A binder to the DUF6916 domain-containing protein of a Burkholderiales bacterium has to solve a mixed chemical problem. The site presents hydrophobic side chains on beta strands, alongside glutamates and partly polar loops, so covering it means displacing water from polar and nonpolar groups alike.

The target sequence was: MELDHIRAEDFEAHLGKGLELRAATTALELELVALHRLPAHGMRAQPPFSLTLRGGRDVVLGQGMVVLAHPALGPLEVFLVPIGPDARGMRYEITFN

The starting design, a 63-residue minibinder facing the site with two helices, was: SEEEERKLRYIEMLLESISNDLSYIVREVKEGNAFGEDTKRYSRQVAFQLRYIAELIEELKKL

Here is the predicted structure of the unmutated complex.
């Protein structure tokens, strides 16, 4: 699956639910807490968007390439960015641009 | 090596992502638009991706 063909709509059914991410030696489930549609820049086949994910404070991921195991689309190699904790846990962002 | 090829592929993917984000940011500045939440989000991504690319290049130098 080419990443620039993935749509925000492919993630809408997963809002409020867990998604599995696999880093080098760690697999964990993060909750999909927000989906943000972004302004088009004209270079991508589908409109760009970003996901906000939340995990626990006990295991914290750094920025880097991870595999997101999408239930329908399969494994996606994406860039994960930690964006800081809130009252409910550690937050991360993945941007499809 | 497989490890070298993977790191280079990641660098290529991240550079393309950075180029796309910068295209949006440059357009917003040229149009005189305020530096809004979407522009801040794209800028944050670019900053993290550039740092990660630098780390990958340093790792490749050790191979």
């Amino acid at each position: 699956m080419e990443l620039d063909h993935i749509r925000a709509e492919d993630f809408e059914a997963h809002l409020g639910k867990g998604l599995e991410l696999r880093a080098a030696t760690t697999a964990l489930e993060l909750e999909l807490v927000a989906l943000h549609r972004l302004p088009a820049h004209g270079m991508r086949a589908q409109p760009p968007f970003s996901l906000t994910l939340r995990g626990g404070r006990d295991v914290v991921l750094g920025q880097g390439m991870v595999v997101l195991a999408h239930p329908a689309l399969g494994p996606l190699e994406v860039f994960l960015v930690p964006i800081g904790p809130d009252a409910r846990g550690m937050r991360y962002e993945i941007t499809f641009n | 090596s497989e490890e070298e090829e993977r790191k280079l592929r990641y660098i290529e993917m991240l550079l393309e992502s950075i180029s796309n984000d910068l295209s949006y940011i440059v357009r917003e500045v040229k149009e005189g638009n305020a530096f809004g939440e979407d522009t801040k989000r794209y800028s944050r991504q670019v900053a993290f991706q550039l740092r990660y690319i630098a780390e990958l290049i340093e790792e490749l130098k050790k191979l």

Each mutant was built on the best design so far. All structures, and every gain, loss or lack of change reported here, were estimated by computation rather than measured.

The first mutant changed Y to W at position 10, R to M at 27 and A to S at 47. Y10 had lain against target M65 and E77, R27 had hydrogen-bonded to the backbone of target A40, and A47 had no lasting partner. Computed binding went up, and all three substitutions were kept. W10 preserved the tyrosine's contacts, including a hydrogen bond to target E77, while M27 settled against target H41 and M43. Binder S23 and Y24 also gained contacts on that loop, whose fuller coverage may explain the improvement.

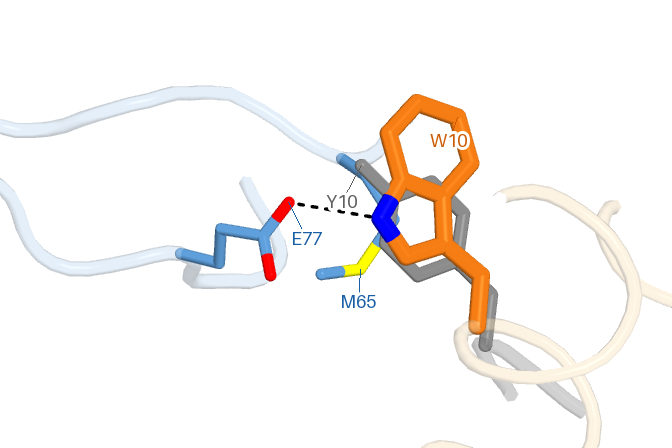
Y to W at position 10 beside target M65 and E77, with the old side chain gray, the new one orange and target residues blue. Throughout, dashed lines are the polar contacts of just the one model drawn; the text goes by what most predictions agree on, which may be fewer bonds.

Next came S to M at position 23, R to K at 41 and Q to Y at 49. S23 had touched target M43, R41 had formed a salt bridge with target E93, and Q49 had rested on target F79. This mutant was predicted to bind far more weakly. It could not be placed reliably on the target, so the cause remained unclear.

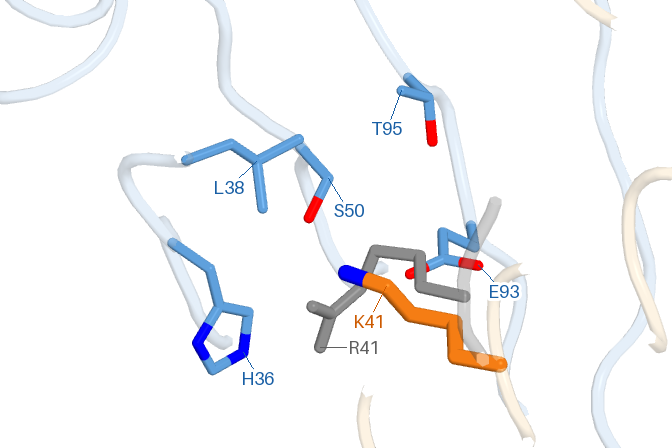
R to K at position 41, with target H36, L38, S50, E93 and T95.

The third mutant combined Y to F at position 24, M to D at 27 and F to L at 48. Y24 and M27 had covered target H41 and M43, with Y24 also hydrogen-bonding to the backbone of target N97, while F48 had spanned target Q63, F79, V81 and P82. The combination was predicted to diminish binding. F24, lacking a hydroxyl, lost the hydrogen bond, D27 disengaged, and L48 retained only target F79 and V81. A looser hold on the loop was a plausible cause.

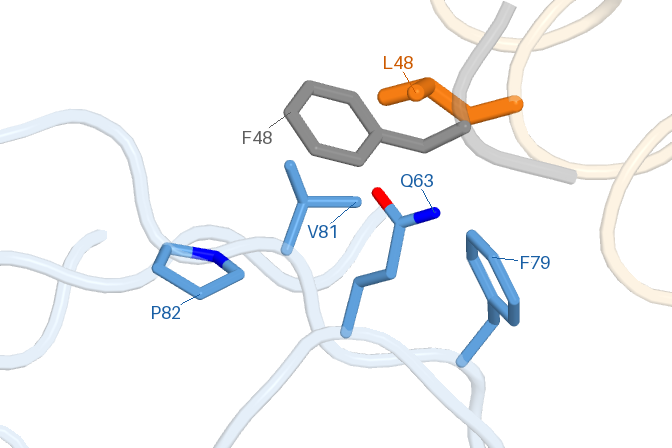
F to L at position 48, with target Q63, F79, V81 and P82.

E to P at position 12 was paired with R to Q at 51. E12 had made no consistent contact, and R51 had only grazed target Q63. The mutant was superior by the score and became the best design so far. Both new residues stayed similarly peripheral, and although binder R44 gained contact with target V81, the contacts offered little explanation.

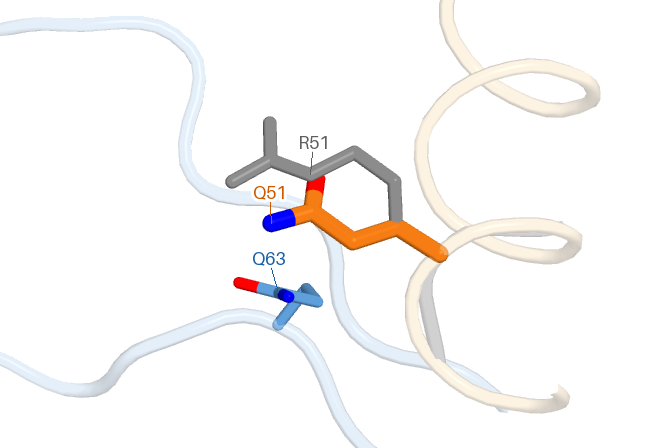
R to Q at position 51, near target Q63.

The fifth mutant introduced R to N at position 9, W to H at 10 and R to H at 44. The arginines had formed salt bridges with target E77 and E93, respectively, and W10 had engaged target M65 and E77. Computed binding went down sharply. No dependable binding geometry emerged, perhaps because both glutamates lost a charged partner at once.

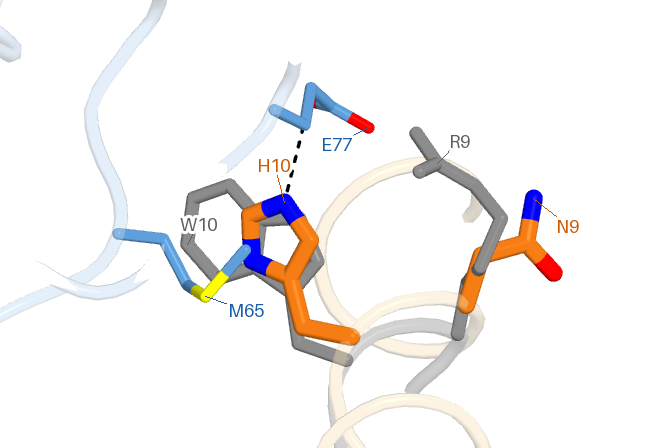
W to H at position 10 and R to N at 9, with target M65 and E77.

Another mutant carried Y to W at position 24, M to L at 27 and Q to M at 45. The first two residues had covered target H41 and M43, and Q45 had hydrogen-bonded to target T95. It was expected to be a much weaker binder. W24 kept target H41 but exchanged M43 and N97 for L38, P39 and P48; L27 scarcely reached the target, and M45 moved onto target F79 and V81. The larger indole may have been unable to occupy the tyrosine's niche.

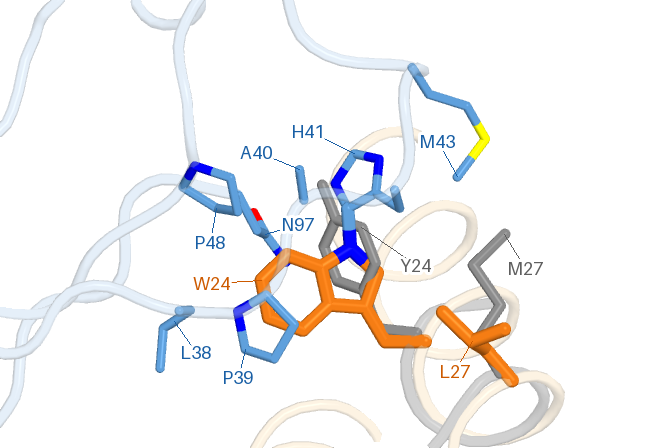
Y to W at position 24 and M to L at 27, with target L38, P39, H41, M43 and N97.

L to R at position 14 and E to A at 28 replaced a leucine lying on target M65 and F79 and a glutamate hydrogen-bonded to target H41. The pair was predicted to diminish binding greatly. R14 stayed on the hydrophobic patch, where burying a charge was probably costly. However, A28 also lost the hydrogen bond, and binder Y24 released target M43 and N97.

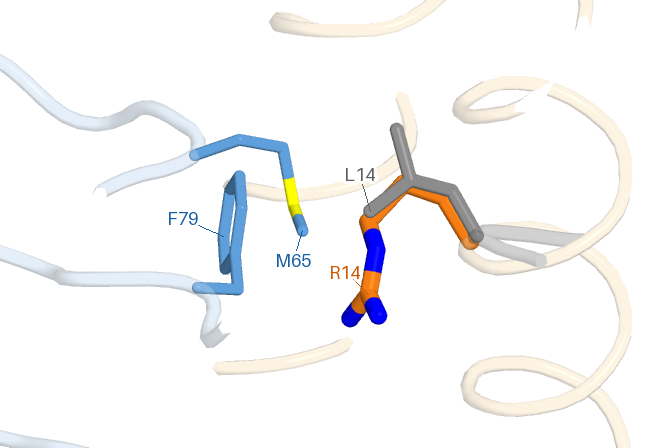
L to R at position 14, against target M65 and F79.

The eighth mutant changed M to I at position 13, M to L at 27 and E to Y at 55. M13 had contacted target M65 and E77, M27 had covered target H41 and M43, and E55 had brushed target Q63. Computed binding was essentially unchanged, and the mutant was set aside. I13 only skimmed target E77, L27 retained target H41, and Y55 had no partner, suggesting that the lost contacts were minor.

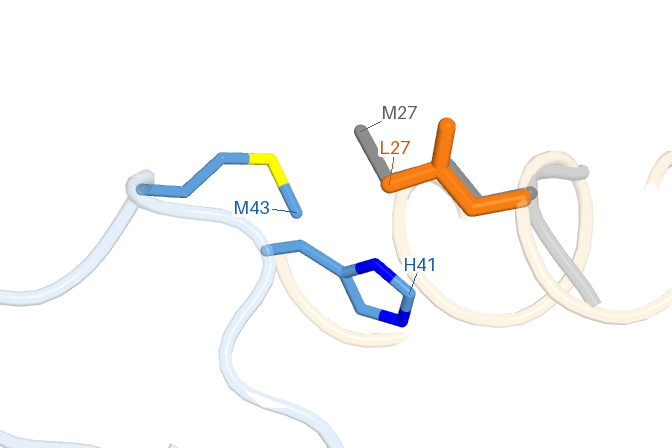
M to L at position 27, with target H41 and M43.

R to F at position 9, D to L at 38 and R to L at 44 followed. The arginines had paired with target E77 and E93, and D38 had leaned on target L38. The result was far inferior by the score. F9 hardly met target E77, and neither leucine held a contact. Although binder R6 took over the bridge to target E77, the loss of the original charge pairs probably contributed.

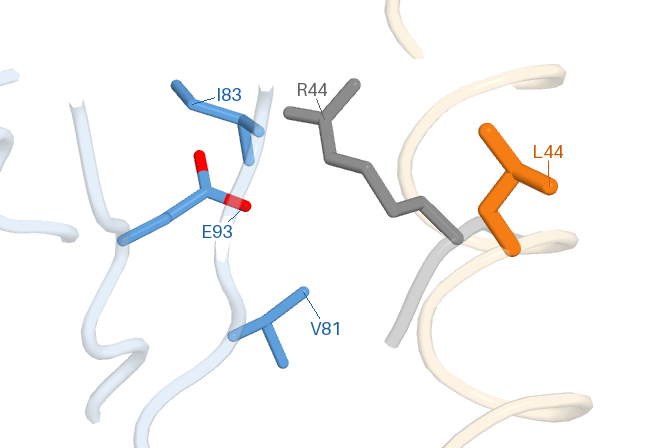
R to L at position 44, with target V81, I83 and E93.

The tenth mutant combined D to F at position 38, R to Y at 41 and Q to M at 49, whose original partners included target L38, E93 and F79, respectively. It was predicted to bind more weakly. All three partners were retained, and Y41 hydrogen-bonded to target T95, but the salt bridge from position 41 disappeared and binder R44 left target V81 and I83. The new aromatic contacts apparently did not compensate.

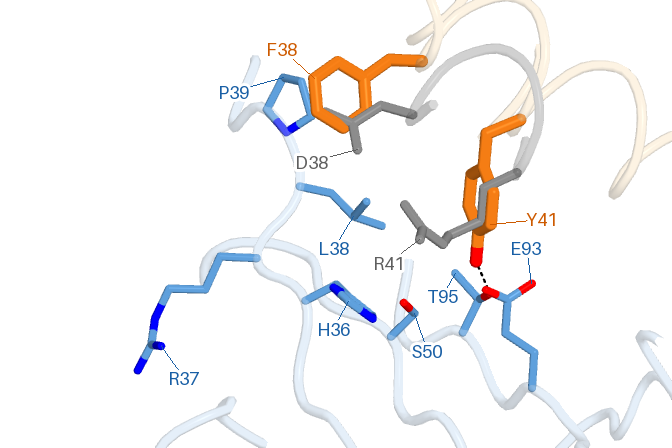
R to Y at position 41 and D to F at 38, with target H36, L38, P39, E93 and T95.

L to E at position 14, E to Q at 28 and R to D at 41 were then made together. L14 had covered target M65 and F79, E28 had bonded to target H41, and R41 had paired with target E93. Computed binding went down steeply, and no credible complex was obtained. Carboxylates facing a hydrophobic patch and a glutamate were both likely to be unfavorable.

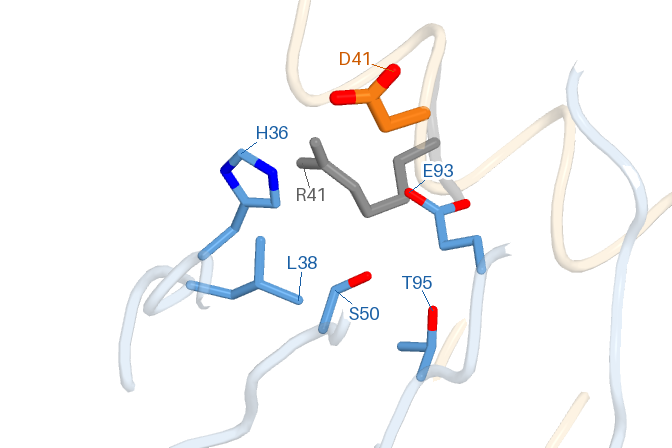
R to D at position 41, overlaid on the earlier design's pose, with target H36, L38, S50, E93 and T95.

The twelfth mutant changed Q to N at position 45 and F to A at 48. Q45 had hydrogen-bonded to target T95, and F48 had spanned target Q63, F79, V81 and P82. Predicted binding stayed about level, so the best design so far stood. N45 made only glancing contacts, while A48 still touched target F79 and V81 and bonded through its backbone to target Q63. The large ring thus seemed dispensable.

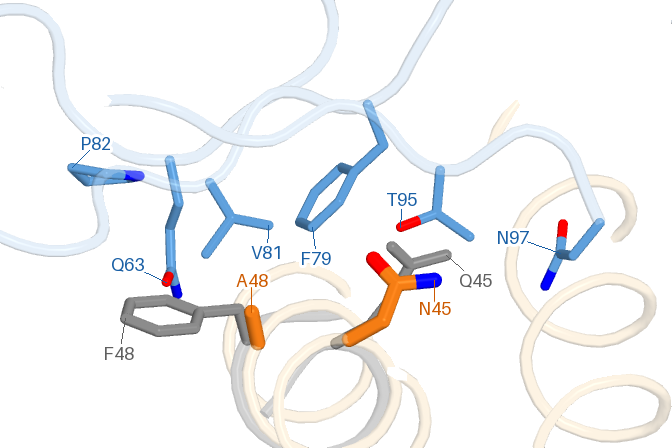
F to A at position 48 and Q to N at 45, with target Q63, F79, V81, P82, T95 and N97.

M to E at position 27, E to S at 31 and Y to F at 42 came next. M27 had covered target H41 and M43, E31 had grazed that histidine, and Y42 had rested on target L38. The mutant was comparable by the score and was not adopted. E27 kept target H41, S31 had no partner, and F42 added target P39, so small gains and losses may have cancelled.

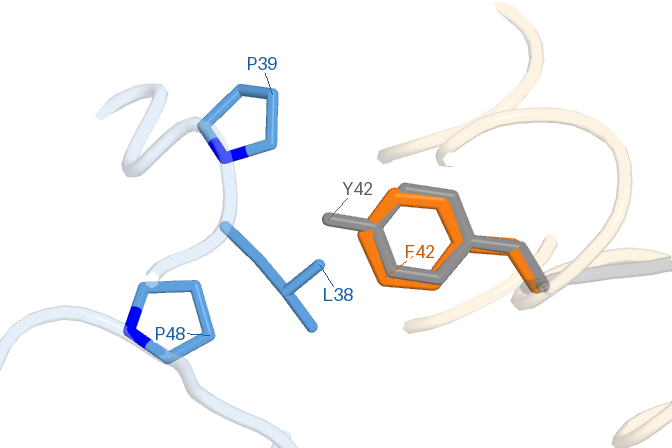
Y to F at position 42, with target L38, P39 and P48.

W to F at position 10 was joined by E to T at 55. W10 had lain on target M65 and hydrogen-bonded to target E77, whereas E55 had just reached target Q63. This was expected to be a weaker binder. F10 touched both of the tryptophan's partners but could donate no hydrogen bond, and T55 made no contact. The missing bond was the likelier cause, since E55 had earlier been replaced without evident cost.

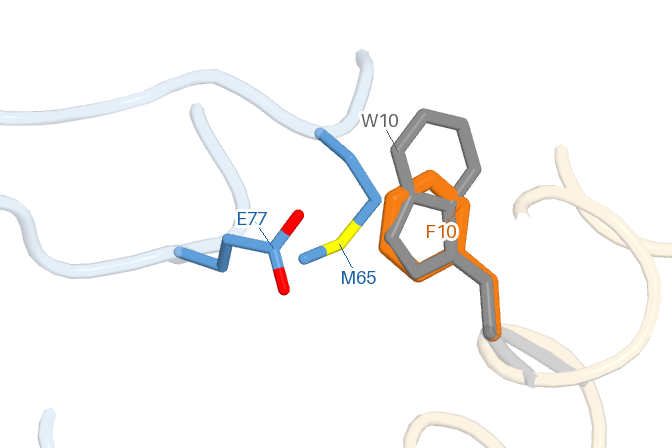
W to F at position 10, with target M65 and E77.

The fifteenth mutant carried E to D at position 28, D to L at 38 and Y to F at 52. E28 had bonded to target H41, D38 had touched target L38, and Y52 had covered target G64, M65 and F79. It was predicted to bind much more weakly. F52 preserved its contacts, but the shorter D28 lost the histidine, the new leucine shifted to target P39, and binder Y24 lost target M43 and its hydrogen bond. This pointed to disruption around the loop.

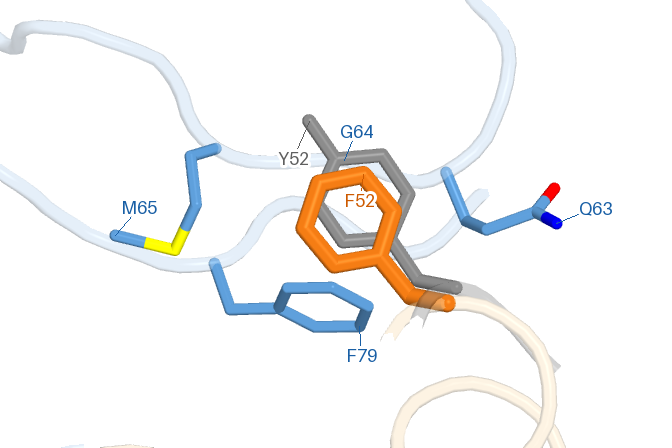
Y to F at position 52, with target Q63, G64, M65 and F79.

E to R at position 4 was then combined with Q to N at 45 and F to A at 48. E4 had no steady partner, Q45 had bonded to target T95, and F48 had covered the patch around target V81. The mutant was predicted to bind more tightly and was retained. N45 and A48 behaved as in the twelfth mutant, which differed only at position 4. R4 therefore appeared to make the difference, though it formed no lasting contact that would explain why.

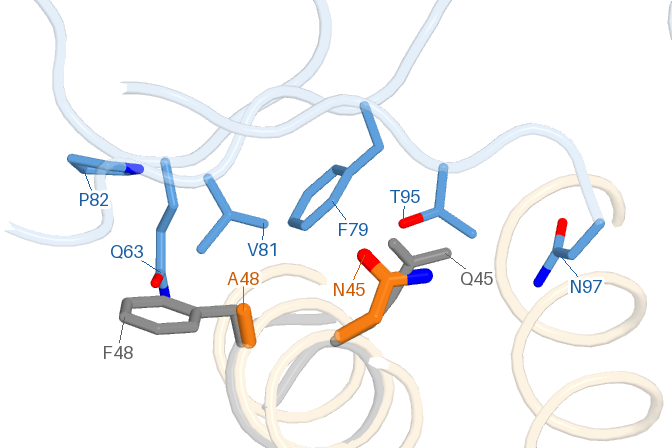
F to A at position 48 and Q to N at 45, facing target Q63, F79, V81, P82, T95 and N97.

The seventeenth mutant changed D to W at position 21, S to R at 23 and Y to K at 52. D21 had hydrogen-bonded to target N97, S23 had touched target M43, and Y52 had covered target G64, M65 and F79. Computed binding went down by a wide margin. W21 lay against target L38, T95 and N97 without the bond, R23 only skimmed the loop, and K52 lost target G64. Binder R9 and L14 also lost their contacts, suggesting a broadly disturbed interface.

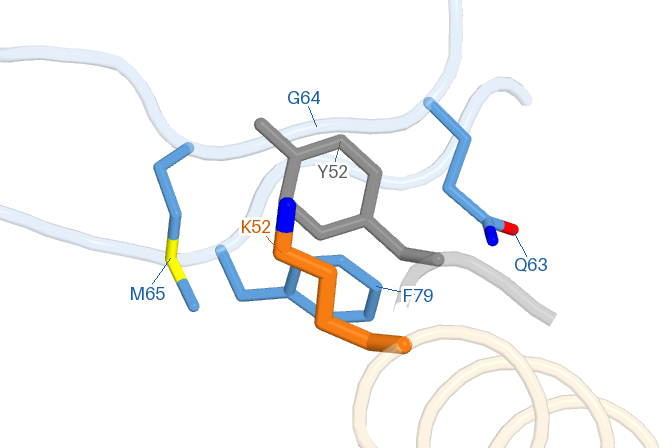
Y to K at position 52, with target Q63, G64, M65 and F79.

The best design overall was the sixteenth mutant, which inherited the substitutions of the first and fourth and was expected to be a far stronger binder than the starting design.

Its sequence was: SEERERKLRWIPMLLESISNDLSYIVMEVKEGNAFGEDTKRYSRNVSAQLQYIAELIEELKKL

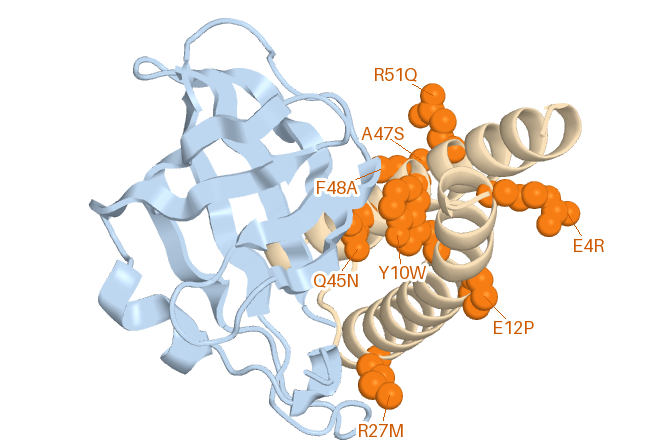
The final complex, with the target pale blue, the binder pale orange and side chains that differ from the start as orange spheres.

Because substitutions came in groups, the preferences of single positions remained inferences. The predictions favored hydrophobic cover for target M65 and F79, supplied by binder L14 and Y52, and an aromatic hydrogen-bond donor at position 10 for target E77. They also favored arginines at 9, 41 and 44 opposite target E77 and E93. Target N97 was held by polar binder residues S17, N20 and D21 together with Y24, which joined M27 and E28 in engaging the loop around target H41. Position 27 tolerated some variety, and smaller side chains sufficed at 45 and 48. The predictions disfavored mutants that put charge on the hydrophobic patch, removed the bridging arginines, or replaced Y24 or E28, even with close chemical relatives.